# Exploring a nanobody's interface with TusC

The target is TusC, a sulfurtransferase complex subunit from Gammaproteobacteria: MNKPLFIQHRAPYQGYGALETLDALLVAAAFGQNPSVLFQGDGVWQLLPSQEAQLMGRTSVVAQLVALPLYDVDDIYVYEESLTARGLDVAQLALPVTRLKREEMAAFIAQHTPIIRF

The starting binder is a nanobody (VHH) of 120 residues: QVQLVESGGALVQPGGSLRLSCAASGRSISDFNMRWYRQAPGKEREWVAYIPYSGGTTLYEDSVKGRFTISRDDARNTVYLQMNSLKPEDTAVYYCAAVRVSYEGKETYWGQGTQVTVSS

Predicted starting complex, target first:
Amino acid sequence: MNKPLFIQHRAPYQGYGALETLDALLVAAAFGQNPSVLFQGDGVWQLLPSQEAQLMGRTSVVAQLVALPLYDVDDIYVYEESLTARGLDVAQLALPVTRLKREEMAAFIAQHTPIIRF
Amino acid sequence: QVQLVESGGALVQPGGSLRLSCAASGRSISDFNMRWYRQAPGKEREWVAYIPYSGGTTLYEDSVKGRFTISRDDARNTVYLQMNSLKPEDTAVYYCAAVRVSYEGKETYWGQGTQVTVSS
Repeated sequence: MNKPLFIQHRAPYQGYGALETLDALLVAAAFGQNPSVLFQGDGVWQLLPSQEAQLMGRTSVVAQLVALPLYDVDDIYVYEESLTARGLDVAQLALPVTRLKREEMAAFIAQHTPIIRF
Repeated sequence: QVQLVESGGALVQPGGSLRLSCAASGRSISDFNMRWYRQAPGKEREWVAYIPYSGGTTLYEDSVKGRFTISRDDARNTVYLQMNSLKPEDTAVYYCAAVRVSYEGKETYWGQGTQVTVSS
């Protein structure tokens, strides 16, 4: 069975990529595809609980992310080195995520098809 | 293995309150995200409430928001659903579920359910 992986790599206000990826993720979940989402690079900023200056005029990215369990999206991952490179700790994040280490990334990605990145 | 046993289901009048308990055994639920679902006769099981293991944001289905409260007591290995202002449409079998996600996948465990009936 195909298990899609959605990659969030953009900051929450870097264009509309974060929201577009999230919309596609929710569509895949609604069709029962059991998608995973991986936050890496600047995408990890999307996971912070306070983004008020970054939410100007649009839907809150983090508010939608914390609602993912409503859609049975539990496969939520973060690349650990993206957090440490930005001085962030998993304890600061707005929702529970599964951390992936550098040595786990290739095998994790290989378990998924297709790979979707906006 | 995690075993979940729900209790507290009963017959109540509209406007009444009930507190459901979900007692876990076998393993600690301290690293599990906990959920309540319900299934009314002839309908699909629907999600009701969610509480993450980290003490993050609890979430509720819109029709129960403001009336139901999910809580957890990890020391007692138990999750609760406080149900206030009950309506006939809340009539269902209520199920507890425990979900843990790791690098290797997702584990999900279900309880057997407890019947809640709201009738005048």

Numbering runs sequentially along each chain and follows no antibody scheme. Every structure and binding outcome here comes from prediction, and nothing has been measured.

The site on TusC combines acidic and nonpolar surfaces. Target D72 and D74 sit in a loop, where binder R35 forms salt bridges with both, Y37 hydrogen-bonds to D72, and K106 pairs with D74. In a nearby helix, target V66, P69 and L70 meet binder W47, Y50 and L59. Target P96 lies against P52 and Y53 of the nanobody's CDR2 loop, while CDR3 runs past target D74, Y77, T98 and E104.

Each variant is made from the current lead and compared with it, beginning with the starting design.

## Variant 1: R35I

R35I, in CDR1, is predicted to bind worse. Besides its salt bridges to target D72 and D74, the arginine rests against P69 and hydrogen-bonds to its backbone. Isoleucine offers neither a charge nor a side-chain donor, which probably explains the loss, although the variant cannot be placed reliably on the target.

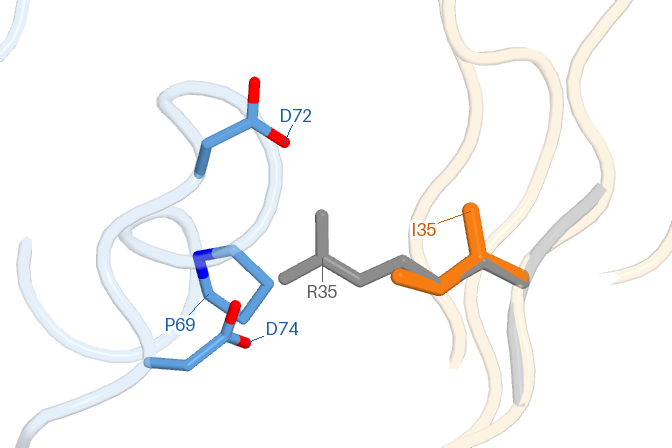
R35I laid onto the earlier design's pose, with the old side chain in gray, the new one in orange, and target P69, D72 and D74 in blue. Throughout, dashed lines are the polar contacts of just the one model drawn; the description keeps to bonds found in a majority of the models.

## Variant 2: Y50D

The CDR2 change Y50D comes out behind in the prediction. Tyrosine lies against target P69, a common pairing of aromatic ring and proline. The new binding geometry is uncertain, but aspartate plausibly gives up that contact while bringing negative charge toward an already acidic site.

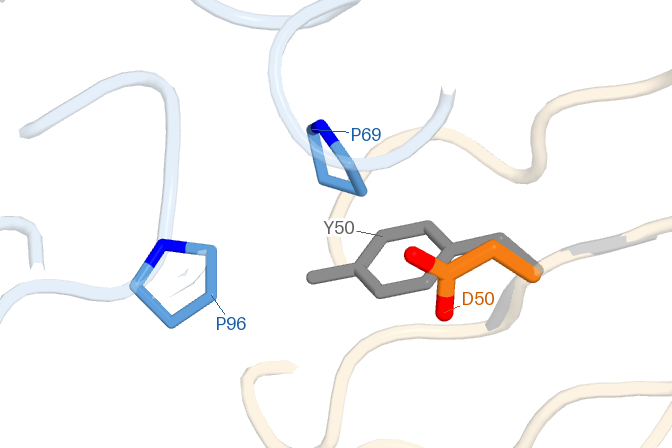
Y50D superimposed on the earlier pose, with target P69 and P96.

## Variant 3: S54N

S54N, also in CDR2, is predicted to boost binding and becomes the current lead. Serine only grazes target P96, and so does asparagine. The amide is larger than a hydroxyl, but the contacts do not explain the gain.

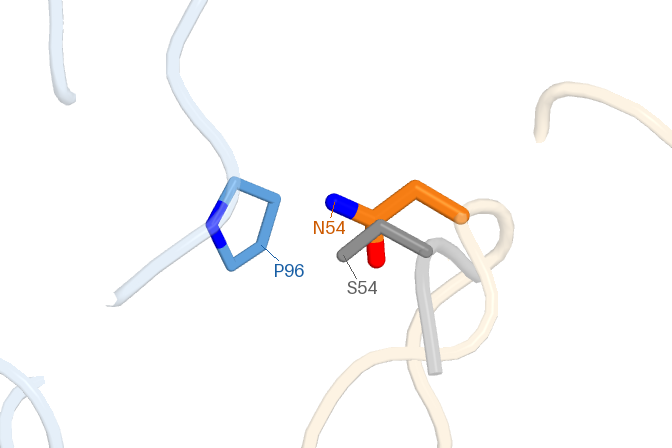
S54N beside target P96.

## Variant 4: E104N

Making E104N in the binder's CDR3 leaves predicted binding about the same. Neither side chain holds a steady contact with TusC, so the charge seems to matter little here. The current lead keeps its glutamate.

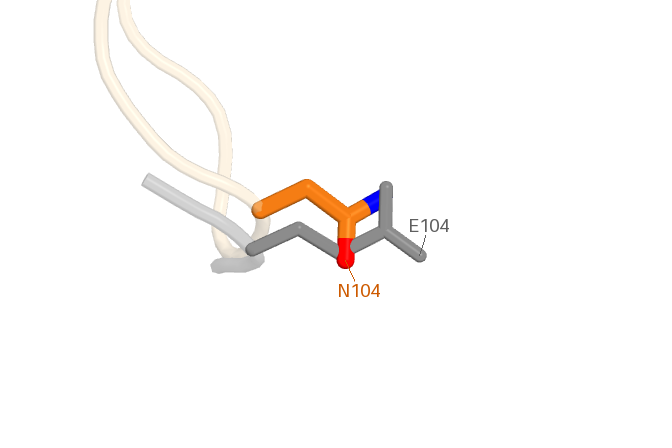
The binder's E104N, with no target residue close enough to be drawn.

## Variant 5: R35Y/V101I

Pairing R35Y in CDR1 with V101I in CDR3 gives a far poorer predicted binder, one with no dependable pose. Tyrosine cannot replace the arginine's salt bridges to target D72 and D74. Isoleucine adds bulk where valine fits against target D74 and Y77 and makes a backbone hydrogen bond to T98. This variant alone cannot separate the two effects.

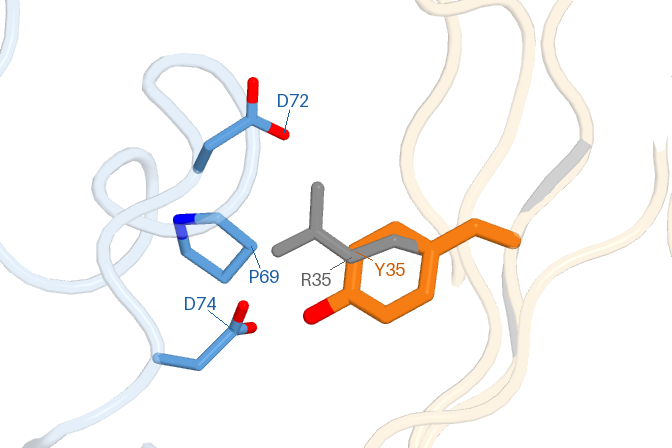
R35Y overlaid on the earlier pose, near target P69, D72 and D74.

## Variant 6: Y50V/E104Y

Y50V/E104Y, spanning CDR2 and CDR3, is predicted to destabilize the complex severely, and its placement is uncertain. Binder E104 has no steady contact to lose, whereas Y50 covers target P69. Valine is nonpolar but may be too short to do the same. That reading fits Y50D, though the new tyrosine at 104 could also contribute.

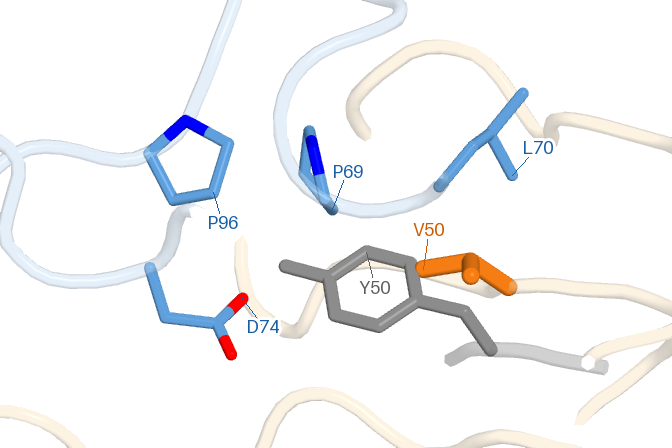
Y50V with target P69, L70, D74 and P96.

## Variant 7: R35Y

On its own, R35Y falls far behind in the prediction, so the earlier pair does not need V101I to account for a large loss. Again no trustworthy pose emerges. With both isoleucine and tyrosine faring worse, the likely requirement is a long, positive side chain that reaches target D72 and D74.

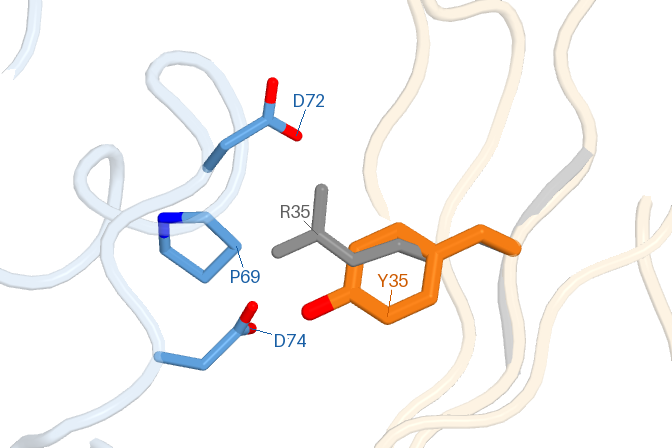
R35Y placed on the earlier pose, with target P69, D72 and D74.

## Variant 8: G105D

G105D in CDR3 is predicted to diminish binding. Glycine brushes target Y77, while aspartate finds no steady partner. Elsewhere, binder S102 loses its backbone hydrogen bond to target Y77 and L59 loses contact with P69, although binder Y103 gains contact with target F108. Glycine may allow a loop shape that aspartate disturbs, and it stays in the current lead.

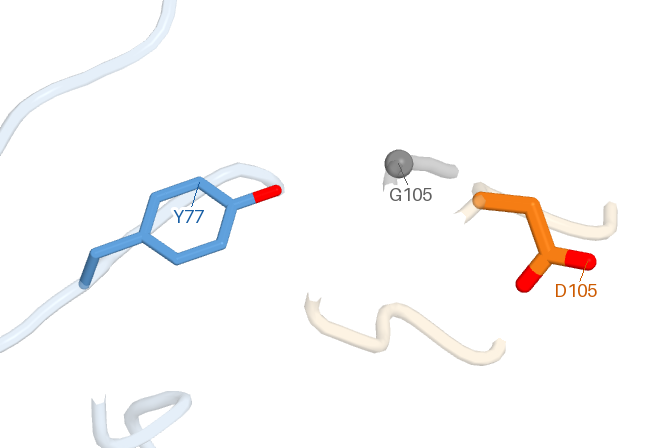
G105D next to target Y77.

## Variant 9: Y103P

Y103P, in CDR3, comes out ahead in the prediction and joins S54N in the current lead. Tyrosine lies against target L100 and E104. Proline keeps both contacts, adds target T98, and forms a backbone hydrogen bond to Q111. Because its ring restricts the main chain, proline may hold the loop in a shape that suits this surface, letting a smaller residue fit more closely.

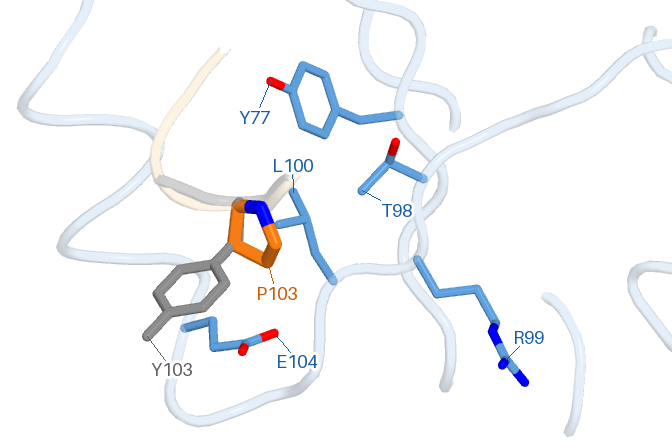
Y103P among target Y77, T98, R99, L100 and E104.

## Variant 10: Y53Q

With Y53Q in CDR2, predicted binding is essentially unchanged, and the change is not kept. The tyrosine ring rests on target P96, whereas glutamine makes no lasting contact. That ring appears dispensable, perhaps because binder P52 and N54 also lie by the same proline.

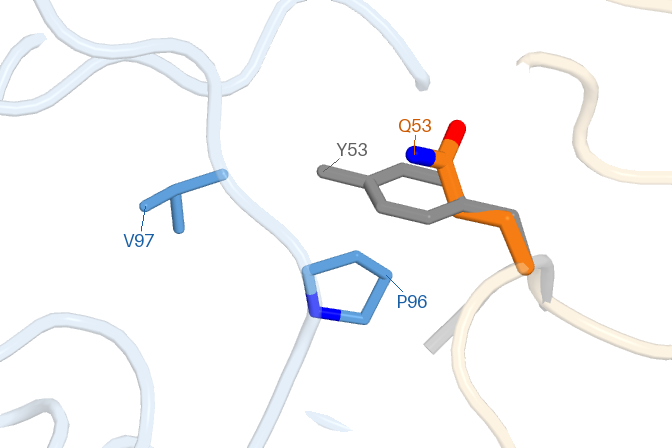
Y53Q with target P96 and V97.

## Variant 11: E104N

E104N, now next to the binder's P103, comes out level in the prediction. In this background the glutamate just skims target Q111, and asparagine has no steady contact. Such a marginal touch seems to contribute little, and the current lead stands.

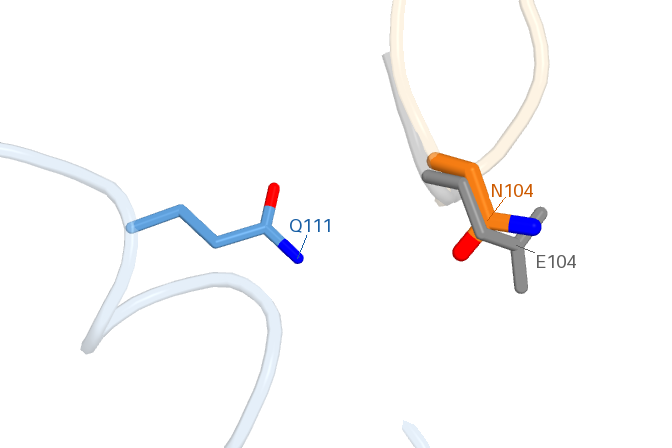
The binder's E104N near target Q111.

## Variant 12: K106Y

The CDR3 change K106Y is predicted to bind far worse. Lysine forms a salt bridge with target D74, lies along D74 and D75, and hydrogen-bonds to target N34. The variant has no reliable pose to inspect, but a bulky neutral ring is probably a poor substitute for a flexible positive group beside these aspartates.

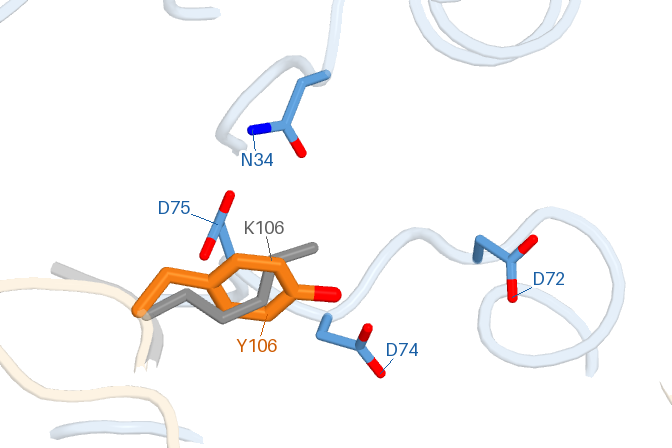
K106Y laid over the earlier pose, with target N34, D72, D74 and D75.

## Variant 13: N54T

N54T in CDR2 makes no appreciable difference to predicted binding. In the current lead, asparagine sits against target P96, and threonine does likewise. Both are polar and a little larger than the original serine, which may be all this spot needs. Asparagine is retained.

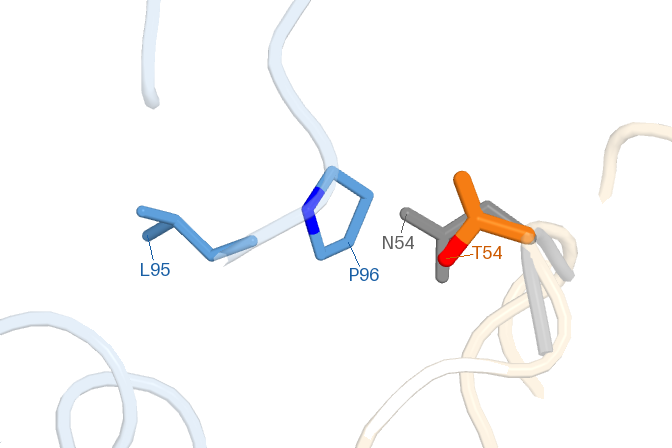
N54T beside target L95 and P96.

## Variant 14: E104S

Predicted binding also holds steady with E104S in CDR3, so the current lead is unchanged. Glutamate and serine each make only glancing contact with target Q111. Together with E104N, this suggests that binder position 104 needs neither length nor negative charge.

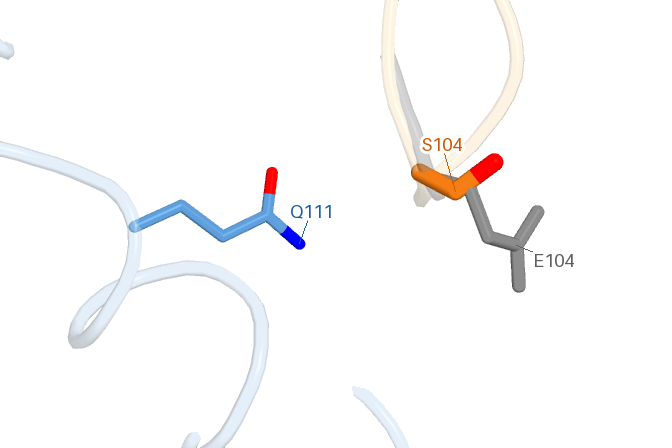
The binder's E104S with target Q111.

## Variant 15: R35N/G105S

Combining R35N in CDR1 with G105S in CDR3 is predicted to diminish binding sharply. The new contacts cannot be read with confidence. Asparagine is short and neutral, so it cannot reproduce the salt bridges to target D72 and D74, and serine may constrain the loop near target Y77. Single changes at both positions have already fared poorly, so either could contribute.

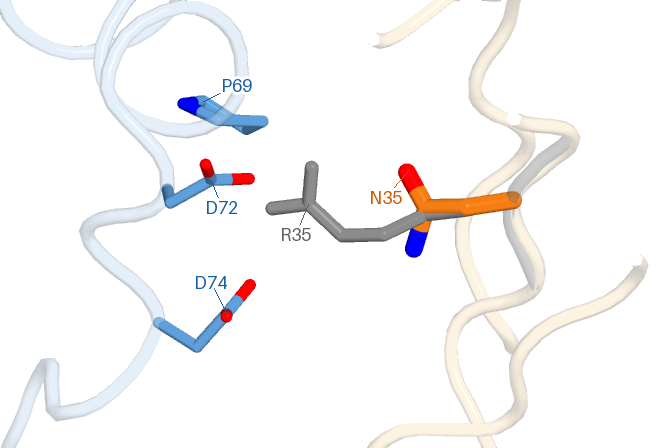
R35N set onto the earlier pose, with target P69, D72 and D74.

## Variant 16: Y53M/V101M

Y53M in CDR2 and V101M in CDR3 together make a much poorer predicted binder, with no convincing placement on TusC. Since Y53Q gives up the contact with target P96 at no evident cost, suspicion falls on V101M. A long methionine might crowd target D74 and Y77 and disturb the backbone hydrogen bond to T98. Neither methionine is tested alone, however.

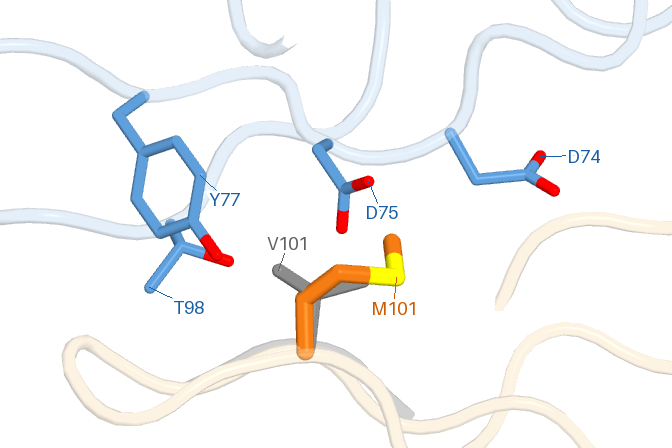
V101M among target D74, D75, Y77 and T98.

## Variant 17: K106N

K106N in CDR3 lands far behind in the prediction. Asparagine hydrogen-bonds to target D75, but lysine's salt bridge to D74 and hydrogen bond to N34 are gone. The effects spread: binder R35 no longer rests against target P69, V101 loses its backbone bond to T98, and P103 trades target E104 for Y77. As with K106Y, the missing positive charge is the likeliest cause, and a neutral hydrogen bond does not appear to make up for it.

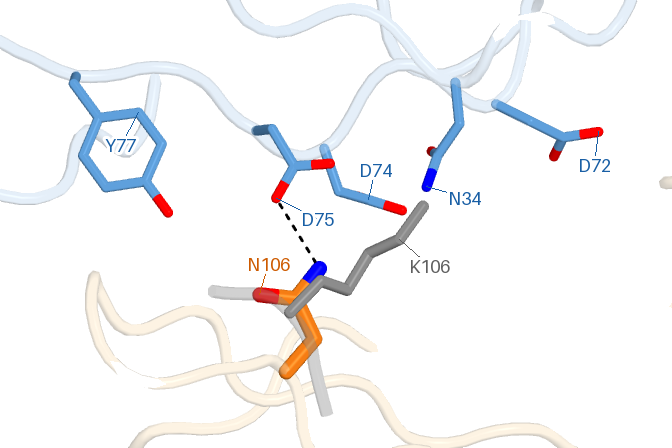
K106N with target N34, D72, D74, D75 and Y77.

## Variant 18: N33Q/N54H

N33Q/N54H, in CDR1 and CDR2, is predicted to destabilize the complex greatly. Both original asparagines lie by target P96, with N33 touching it lightly and N54 more fully. Enlarging them together could overcrowd that area, but the pose is too uncertain to show this, and neither change can be singled out.

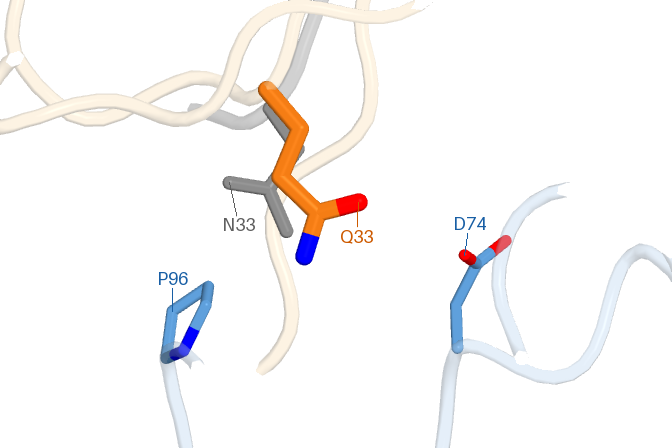
N33Q with target D74 and P96.

## Variant 19: Y53W/R100H

Y53W in CDR2 with R100H in CDR3 is predicted to bind better, and both changes enter the current lead. Tryptophan rests on target P96 as tyrosine does, and its broader ring may cover the proline more effectively. Binder position 100 makes no steady target contact as either arginine or histidine, though it could influence the loop's shape. The gain can only be credited to the pair.

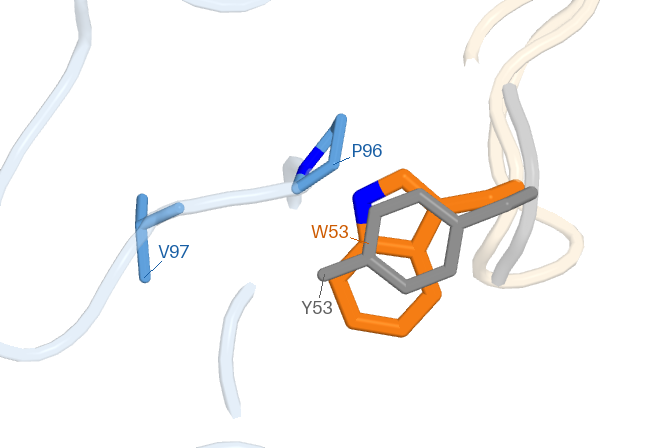
Y53W beside target P96 and V97.

## The final design: Y53W/S54N/R100H/Y103P

The best design overall carries Y53W/S54N/R100H/Y103P and is a far better predicted binder than the start, with a confidently modelled interface.

Its sequence is: QVQLVESGGALVQPGGSLRLSCAASGRSISDFNMRWYRQAPGKEREWVAYIPWNGGTTLYEDSVKGRFTISRDDARNTVYLQMNSLKPEDTAVYYCAAVHVSPEGKETYWGQGTQVTVSS

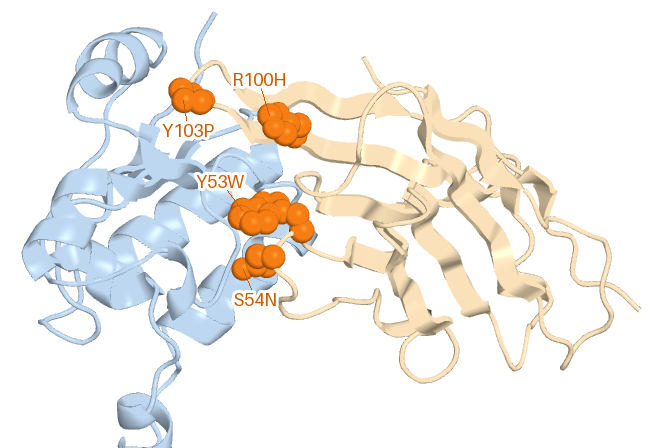
The whole final complex, with the target in pale blue, the binder in pale orange, and the side chains that differ from the start as orange spheres.

## What TusC wants from a binder

Above all, the predictions favor long, positive side chains facing the acidic loop: binder R35 against target D72 and D74, and K106 against D74. Binder Y37 and V99 also contact this loop, though neither is varied here. Over the neighboring helix, the predictions favor an aromatic Y50 on target P69, with binder W47 and L59 supplying nonpolar contact with L70.

In CDR3, shape appears to matter. The favored loop has a compact V101, a proline at 103 and a glycine at 105, with backbone hydrogen bonds from binder V101, S102 and P103 to target T98, Y77 and Q111, respectively. Around target P96, asparagine or threonine suits binder position 54. Position 53 tolerates glutamine, and tryptophan there is favored in combination with H100. Binder position 104 accepts glutamate, asparagine or serine about equally.

The predictions argue against neutral replacements for R35 or K106, a small or acidic residue in place of Y50, and aspartate at 105. Larger side chains at binder positions 33 and 101, and histidine at 54, also call for caution, although they appear only alongside other changes.